Client: My target is a bacterial adenine phosphoribosyltransferase. The site mixes greasy loops with charged side chains and exposed backbone. How does a small binder cover the nonpolar parts while giving the polar groups partners to replace water?

Consultant: That depends on the shape and charge at each position, which we can examine by comparing variants. None of these binders has been made or assayed, so every structure and binding effect here is a prediction.

Client: The target sequence is: MIMSKETLIKSIREIPDFPIPGILFYDVTTLFKDPWCLQELSNIMFEMYKDKGITKVVGIESRGFIMGPILATRLNAGFIPIRKPGKLPAEVIEESYDKEYGTDTVQIHKDALDENDVVLLHDDLLATGGTMKAACELVKKLKPKKVYVNFIIELKDLNGKSVFGDDVEVESVLTL

The starting design, an 80-residue helical minibinder, is: GPLTDAEKVALLRREMRLAARRLFEDPGFDPDNDEYMFAIFLQIVRLVFGPNVPPARIAEFRKMWKAANEEARKAHEASQ

Here is the predicted structure of the unmutated complex.
């Protein structure tokens, strides 16, 4: 079973001609519905971080909520959501960032983590890295010891890893 | 005959506006997902200009994409 990443890539649903002719859209939900794919993703991600001392896994709404809690339980870490305004109760802190049309804001609970935490931030896709960079800045306001970043899929030609500073380690399970 | 650079830019603008409209109108797609929106943008650019577009031109085209998205968002909201 040496070629599990190749099998995972082949399991991604491709939707041709969406939104216009000549464009290929990648649908990664097929990796979640198949029990082998889901378990294999979990195993690969666990092996990446099992020795890093992770205490909190932070998932970005809503696609980071799928694998994030699974990984947290395997790592004996807590799970923390980052959400859009209006979704988290109690006191939050926030970060705003520019996107392809307008701005957006992400929030985390003010008490979600502290200087004793080693944080793994997780989302499904790395293209530009803009959303995850904002999440990193938000988490850093709570001053954790270390921040790691993980994606299921990286679109390598977009060089999204370049937006992150040397103080965060960024890894992806699959490269497209 | 072959398209001039200006004709390619006009084609790109048209395709971006069409794509953005379809993305905002599609109930199964989340246009707030910036990473997927950017991935689609780059595929459209490559469709018109090929794979080797200089970064400075990508930045120009990104401004066009942002305008197309804002236009599509407003049109969708007006139709609700």
């Amino acid at each position: 079973m040496i070629m599990s990443k190749e099998t995972l890539i082949k399991s991604i649903r491709e939707i041709p001609d969406f939104p216009i002719p000549g464009i290929l859209f990648y649908d990664v939900t097929t990796l979640f519905k198949d029990p082998w794919c889901l378990q294999e993703l979990s195993n690969i991600m666990f092996e990446m971080y099992k020795d890093k001392g992770i205490t909190k896994v932070v998932g970005i709404e809503s696609r980071g909520f799928i694998m994030g809690p699974i990984l947290a339980t395997r790592l004996n870490a807590g799970f923390i959501p980052i959400r859009k305004p209006g979704k988290l109760p109690a006191e939050v802190i926030e970060e705003s960032y520019d996107k392809e049309y307008g701005t957006d804001t992400v929030q985390i609970h003010k008490d979600a983590l502290d200087e004793n935490d080693v944080v793994l931030l997780h989302d499904d896709l790395l293209a530009t890295g803009g959303t995850m960079k904002a999440a990193c800045e938000l988490v850093k306001k709570l001053k954790p010891k270390k921040v790691y970043v993980n994606f299921i899929i990286e679109l390598k030609d977009l060089n999204g890893k370049s937006v992150f500073g040397d103080d965060v380690e960024v890894e992806s399970v699959l490269t497209l | 005959g072959p398209l001039t650079d200006a004709e390619k830019v006009a084609l790109l603008r048209r395709e971006m506006r069409l794509a953005a409209r379809r993305l905002f109108e599609d109930p199964g797609f989340d246009p707030d997902n910036d990473e997927y929106m950017f991935a689609i943008f780059l595929q459209i650019v490559r469709l018109v200009f090929g794979p080797n577009v200089p970064p400075a031109r990508i930045a120009e085209f990104r401004k066009m994409w942002k305008a197309a998205n804002e236009e599509a968002r407003k049109a969708h909201e007006a139709s609700q």

Each trial mutates the working design, meaning the best so far, and is compared with it. What does Ile44→Trp do in the binder's second helix?

Consultant: It is strongly disfavored by the calculation. Ile44 nestles against the target's Ile20 and Ile23, whereas the tryptophan variant has no reliable placement on the target. The indole is probably too bulky for that spot. The starting sequence remains the working design.

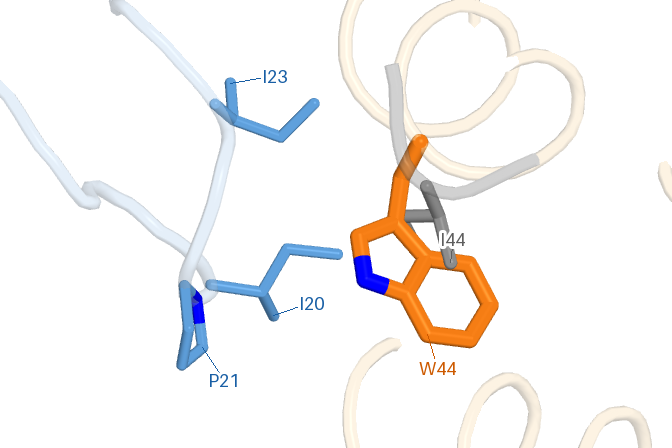
Ile44→Trp beside target Ile20, Pro21 and Ile23, with the old side chain gray, the new one orange and target residues blue. These views use one predicted model apiece and draw its polar contacts as dashes; the discussion ignores those that don't recur across predictions.

Client: What about Leu23→Gly, Ile40→Phe and Leu42→Met together?

Consultant: The combination is predicted to be very harmful and is dropped. Originally, Leu23 in the first helix touches target Phe18 and Pro19; in the second, Ile40 meets target Pro19 and Phe25, and Leu42 meets target Leu158. The variant cannot be positioned with confidence. Glycine may loosen the helix and phenylalanine may crowd its neighbors, but the effects are not separable.

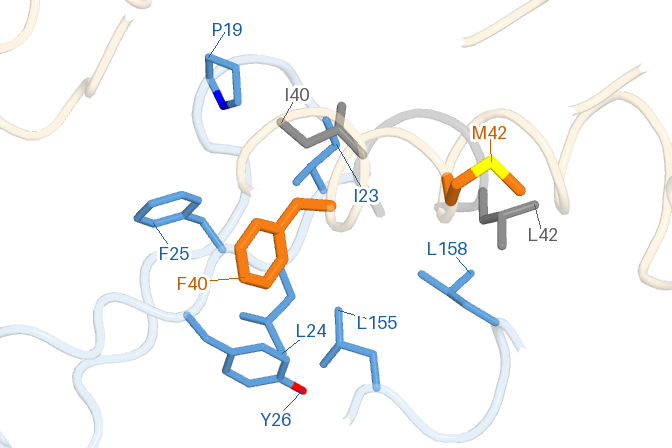
Ile40→Phe and Leu42→Met near target Pro19, Phe25 and Leu158.

Client: And Phe24→Leu with Gln43→Lys?

Consultant: The calculation strongly disfavors the pair, so neither is kept. Phe24 lies against target Tyr101, while Gln43 touches target Ile23 and hydrogen-bonds to the backbone of target Leu24. No convincing complex emerges afterward. Lysine cannot accept a hydrogen bond as an amide can, which may matter, as may the lost aromatic ring.

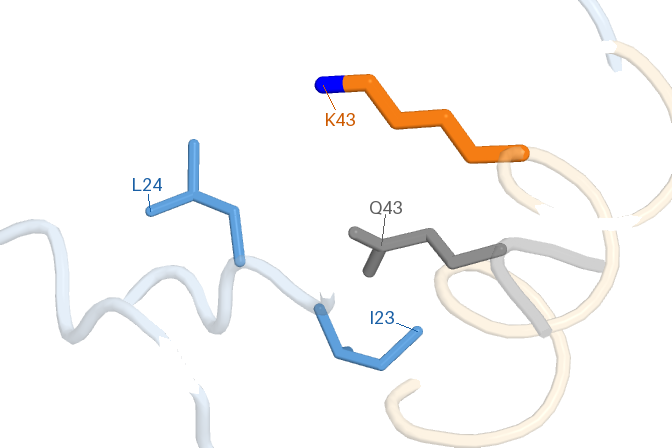
Gln43→Lys near target Ile23 and Leu24, with the variant overlaid on the earlier design's pose.

Client: How does Arg22→Asn fare in the first helix?

Consultant: It is predicted to be neutral. Arginine rests on target Pro19 and hydrogen-bonds to its backbone. Asparagine gives up the packing but keeps the bond, suggesting that a shorter donor can serve. The working design retains arginine.

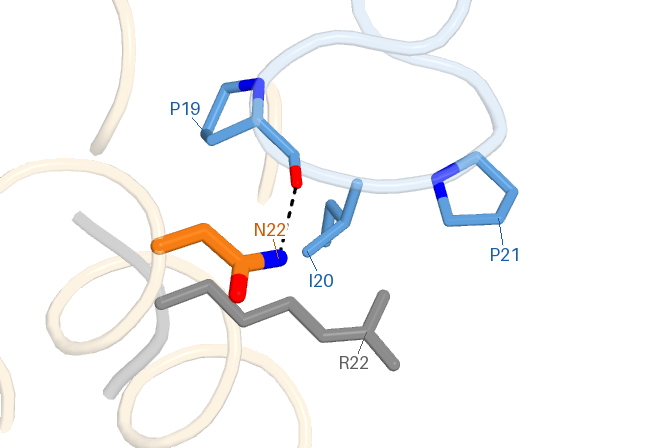
Arg22→Asn beside target Pro19, Ile20 and Pro21.

Client: Suppose the second helix takes Asp34→Tyr, Tyr36→Val and Gln43→Ile.

Consultant: That set is predicted to be severely deleterious and is discarded. Asp34 contacts target Lys99, and Tyr36 lies against target Phe25 and Leu125 while hydrogen-bonding to target Asp124. The variant has no dependable bound arrangement. Valine and isoleucine cannot make the side-chain hydrogen bonds of Tyr36 and Gln43, a plausible cost, though no mutation is isolated.

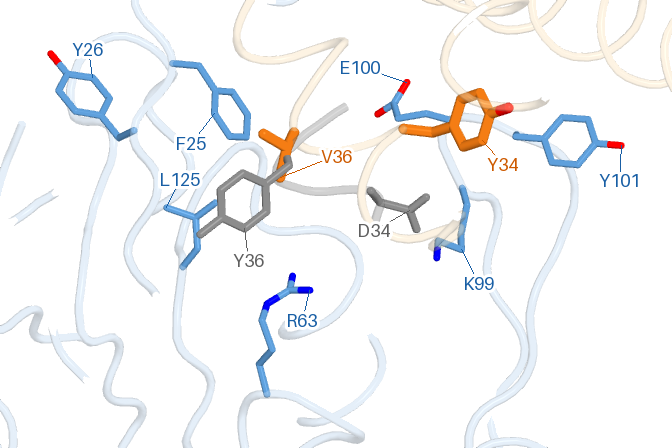
Tyr36→Val and Asp34→Tyr among target Phe25, Arg63, Lys99, Glu100 and Leu125.

Client: What happens with Leu23→Thr alone?

Consultant: It is predicted to be very harmful, so leucine stays. With the side chain that covers target Phe18 and Pro19 replaced, the binder's placement becomes uncertain. Threonine is shorter, more polar and less suited to a helix, so I infer that leucine's nonpolar reach, its helix preference or both are important.

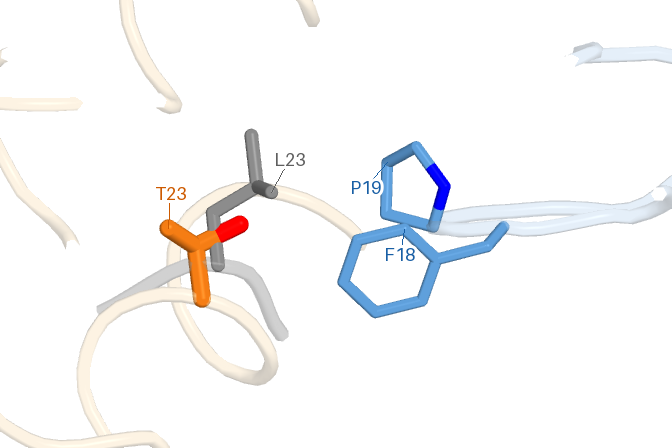
Leu23→Thr near target Phe18 and Pro19, with the variant superimposed on the earlier design's pose.

Client: What does the calculation make of Phe38→Tyr in the second helix?

Consultant: It favors this mutation, which enters the working design. Phenylalanine touches target Thr128; tyrosine also reaches target Glu100, Ala127 and Leu158. The hydroxyl seems to let the ring fit these partly polar surroundings more fully. Nearby, binder Asp34 gains a hydrogen bond to the backbone of target Glu100, although their negative charges now sit close together.

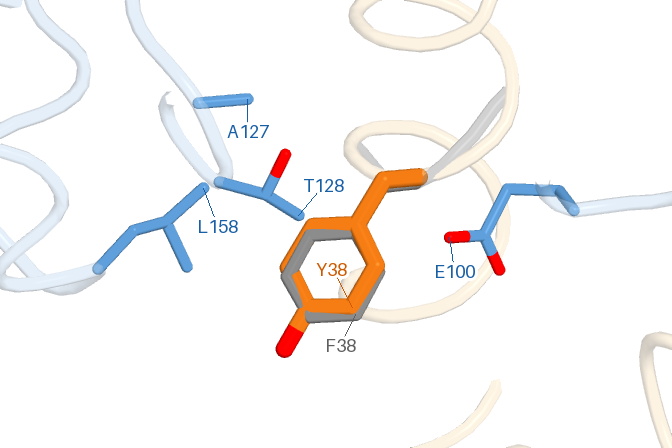
Phe38→Tyr with target Glu100, Ala127, Thr128 and Leu158.

Client: And Asn33→Asp, in the loop before that helix?

Consultant: This is predicted to be harmless but offers no advantage, so asparagine remains. Its hydrogen bond and packing with target Arg63 give way to a salt bridge. The added attraction may be offset by the cost of stripping water from a carboxylate.

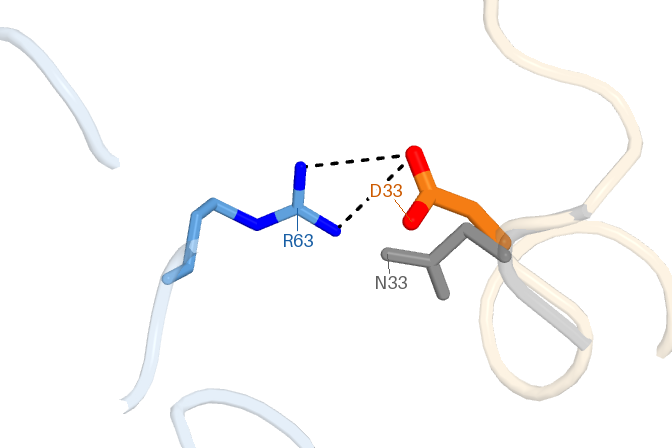
Asn33→Asp next to target Arg63.

Client: In the same loop, what about Asp26→Ile and Pro31→Ile?

Consultant: Together they are strongly disfavored, and we leave them out. Position 26 shifts from target Phe18 to Pro19, while position 31 only grazes target Tyr101 either way. Target Ile20 loses binder Glu15, Leu18 and Ala19 and meets binder Arg22 and Leu23 instead. That suggests the first helix slides into a poorer position.

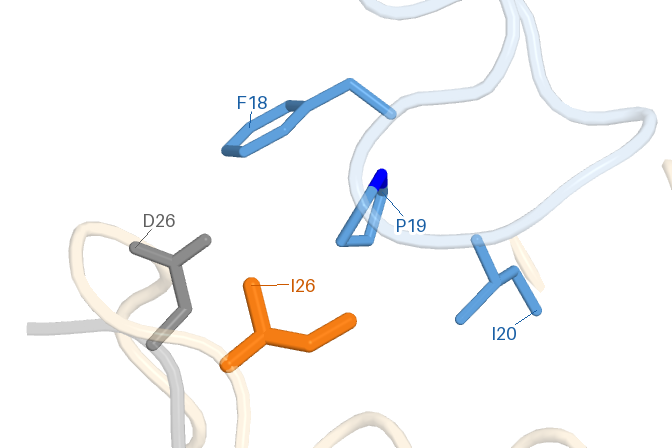
Asp26→Ile near target Phe18, Pro19 and Ile20.

Client: How about Tyr36→Glu with Gln43→Tyr?

Consultant: The pair is predicted to be deleterious and is not adopted. Glu36 still touches target Phe25 and Leu125 and forms a salt bridge with target Arg63, but the hydrogen bond to target Asp124 disappears. Tyr43 meets target Leu158, abandoning glutamine's contacts with target Ile23 and Leu24. The new ion pair apparently cannot repay those losses.

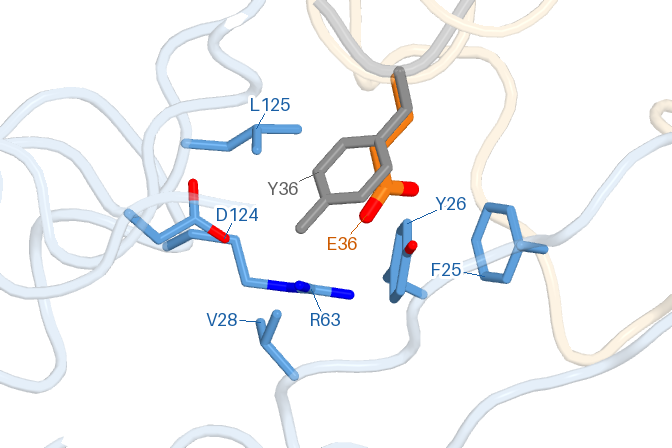
Tyr36→Glu among target Phe25, Arg63, Asp124 and Leu125.

Client: What follows from Phe29→Tyr and Glu35→Arg?

Consultant: They are predicted to be highly harmful, leaving the working design unchanged. Glu35, early in the second helix, hydrogen-bonds to the target backbone from Ala127 through Gly130 and to the side chain of target Thr128. Such a glycine-rich loop can cradle an anion. Arginine leaves it to pair with target Asp123, close to the positive target Arg63. Charge reversal is a likely cause, but binder loop residue 29 also loses target Phe18 and Phe25.

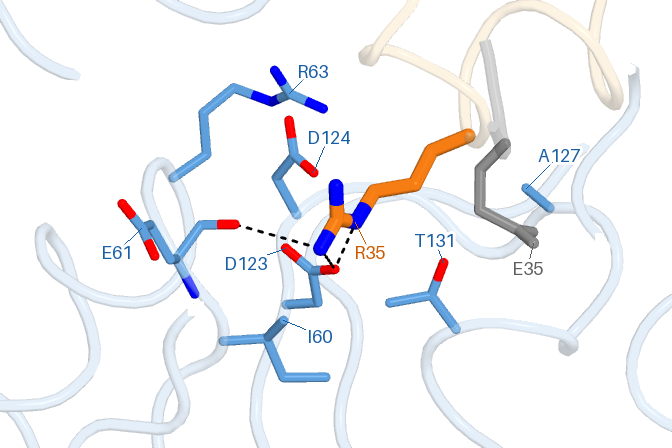
Glu35→Arg with target Glu61, Arg63, Asp123 and Ala127.

Client: Consider Leu23→Arg, Ile44→Val and Glu70→Tyr.

Consultant: The calculation heavily disfavors this trial, and nothing carries forward. Arg23 contacts target Tyr101 in place of Phe18 and Pro19, and binder Asp32 loses its salt bridge to target Lys99. Val44 keeps isoleucine's partners, and position 70 in the third helix stays peripheral. I suspect the loss of Leu23 most, given the threonine result.

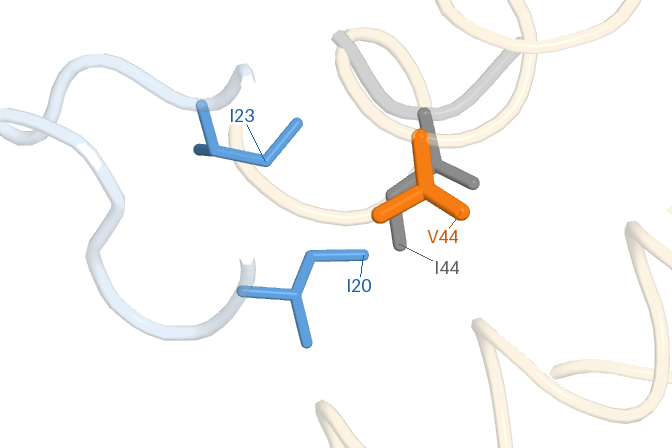
Ile44→Val beside target Ile20 and Ile23.

Client: What about Glu15→Lys, Pro31→Thr and Asp34→Ser?

Consultant: These are predicted to be beneficial, and all join the working design. Position 15 still rests on target Ile20, and position 31 still just brushes target Tyr101. Ser34 keeps contact with target Lys99 and gives up the backbone bond to target Glu100, but no longer puts a negative charge beside it. Relief of repulsion is a reasonable explanation, though the credit belongs to the set.

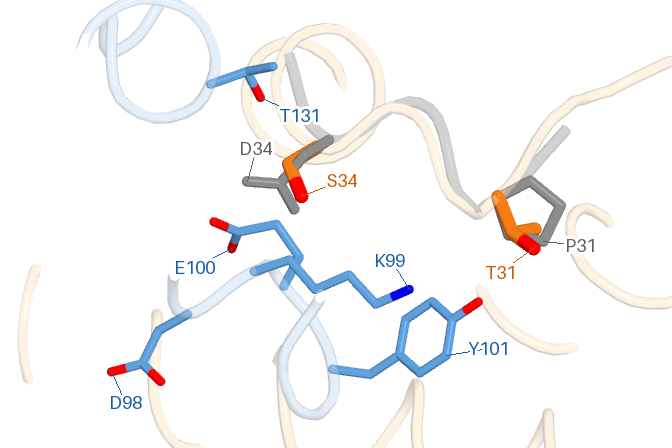
Asp34→Ser and Pro31→Thr near target Lys99, Glu100 and Tyr101.

Client: How do Tyr38→Asp and Arg73→Pro compare with that?

Consultant: Their net effect is predicted to be neutral, so they are not retained. Asp38 trades tyrosine's contacts with target Glu100 and Leu158 for a hydrogen bond to target Thr128. In the third helix, Pro73 loses target Tyr101. Binder Ser34 and Glu35 gain hydrogen bonds to target Thr131, so polar gains may balance lost packing.

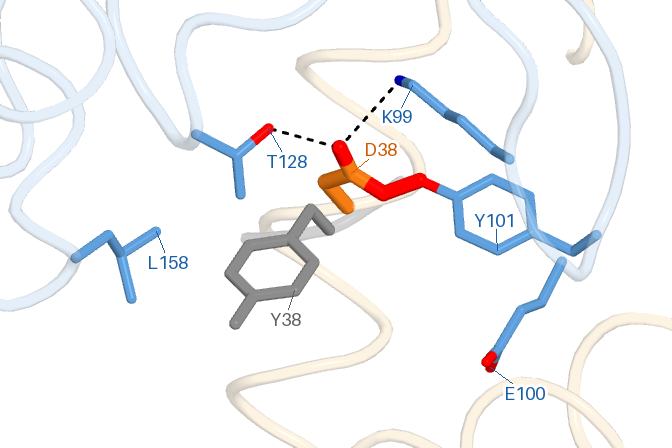
Tyr38→Asp with target Glu100, Thr128 and Leu158.

Client: And Arg22→Glu with Leu47→Trp?

Consultant: This pairing is disfavored by the calculation and set aside. Glutamate cannot donate a hydrogen bond to the backbone of target Pro19, as arginine and asparagine can, and it hardly reaches that loop. Trp47, in the second helix, touches target Gly22 just as leucine does. The missing donor may be responsible, though tryptophan's bulk could contribute.

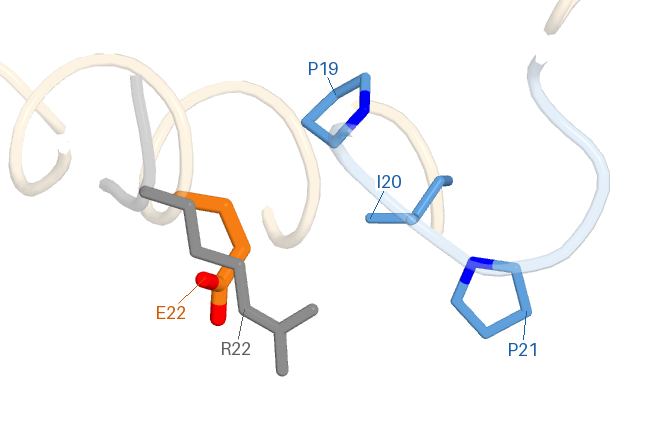
Arg22→Glu beside target Pro19, Ile20 and Pro21.

Client: What do Lys15→Leu and Leu42→Met do?

Consultant: They are predicted to be helpful, and the working design takes both. Position 15 still meets target Ile20 and position 42 target Leu158, so the contacts alone do not explain the gain. Leucine may suit a greasy partner better than lysine does, and flexible methionine may settle more snugly.

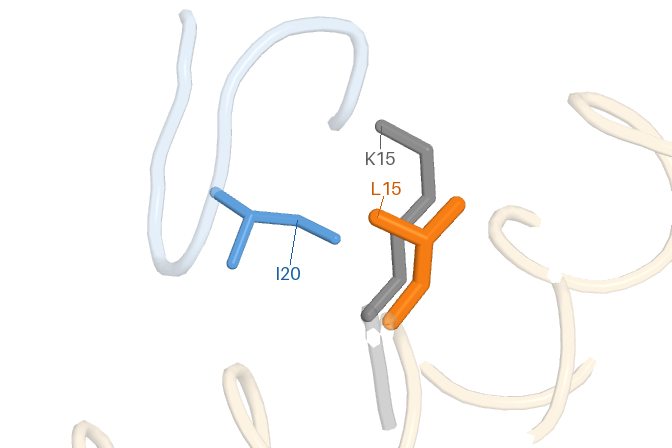
Lys15→Leu next to target Ile20.

Client: Suppose we take Asn33→Trp, Trp65→His and Glu70→Met.

Consultant: The calculation disfavors them, so the working design stands. Trp33 reaches target Phe25, but binder Phe29 loses target Phe18 and Phe25, and binder Asp32 loses its salt bridge to target Lys99. The binder loop appears to rearrange at a cost, despite new hydrogen bonds. In the third helix, His65 keeps little of tryptophan's contact with target Glu100, while position 70 stays against target Tyr101.

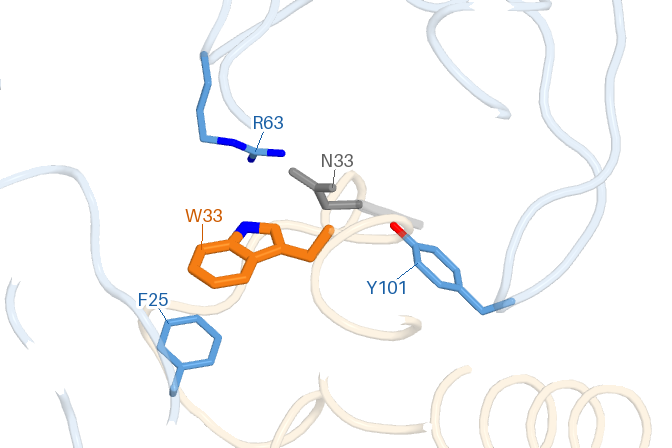
Asn33→Trp among target Phe25, Arg63 and Tyr101.

Client: What about Ile44→Met with Asn69→Asp?

Consultant: That combination is predicted to be harmful and is not kept. Met44 preserves the contacts with target Ile20 and Ile23. Asn69 hydrogen-bonds to the backbone of target Glu100 and leans on target Tyr101, whereas aspartate scarcely meets either. Swapping a donor for a negative charge near a glutamate may be the trouble, but methionine's different shape cannot be excluded.

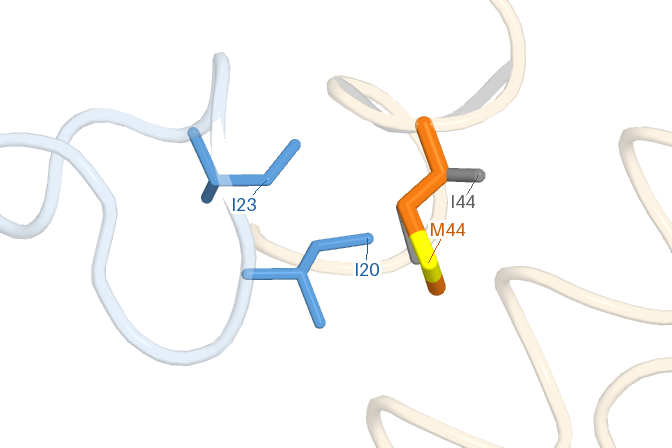
Ile44→Met beside target Ile20 and Ile23.

Client: Which design comes out best overall?

Consultant: The working design that carries Glu15→Leu, Pro31→Thr, Asp34→Ser, Phe38→Tyr and Leu42→Met. The calculation strongly favors it over the start, and its interface is modelled with confidence.

Its sequence is: GPLTDAEKVALLRRLMRLAARRLFEDPGFDTDNSEYMYAIFMQIVRLVFGPNVPPARIAEFRKMWKAANEEARKAHEASQ

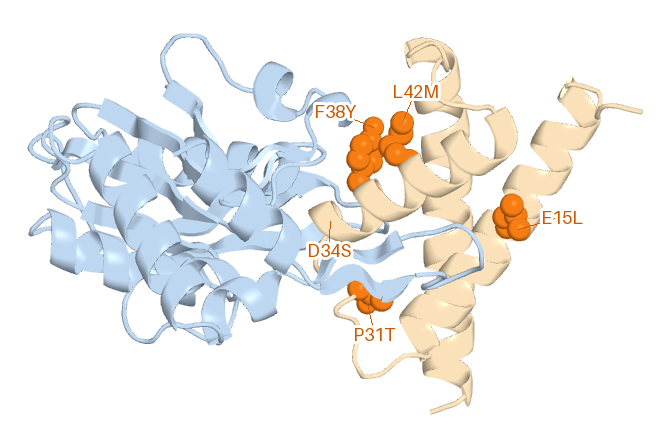
The whole final complex, with the target pale blue, the binder pale orange and side chains that differ from the start as orange spheres.

Client: So what does this target want from a binder?

Consultant: The predictions favor well-fitted nonpolar cover over the target's Phe18, Pro19, Ile20, Ile23 and Phe25. Binder Leu23 and Ile44 have the clearest support, with Leu15, Phe29 and Ile40 extending that surface and Met42 covering target Leu158.

They also favor specific polar partners: binder Glu35 in the target's Ala127 to Gly130 loop, Tyr36 bonded to target Asp124, and side chains that hydrogen-bond to target backbone at binder positions 22, 43 and 69. Binder Asp32 pairs with target Lys84 and Lys99. Tyrosine is preferred to phenylalanine at binder position 38, and a small, uncharged residue appears suitable at 34. Much of this rests on grouped mutations, so those individual preferences are inferences.

On the binder, the predictions argue against shortening or charging Leu23, putting a large ring at 44, reversing the charge at 35, and adding acidic groups beside target Glu100 without compensating bonds. Extra hydrophobic bulk is best avoided wherever it displaces existing packing or hydrogen bonds.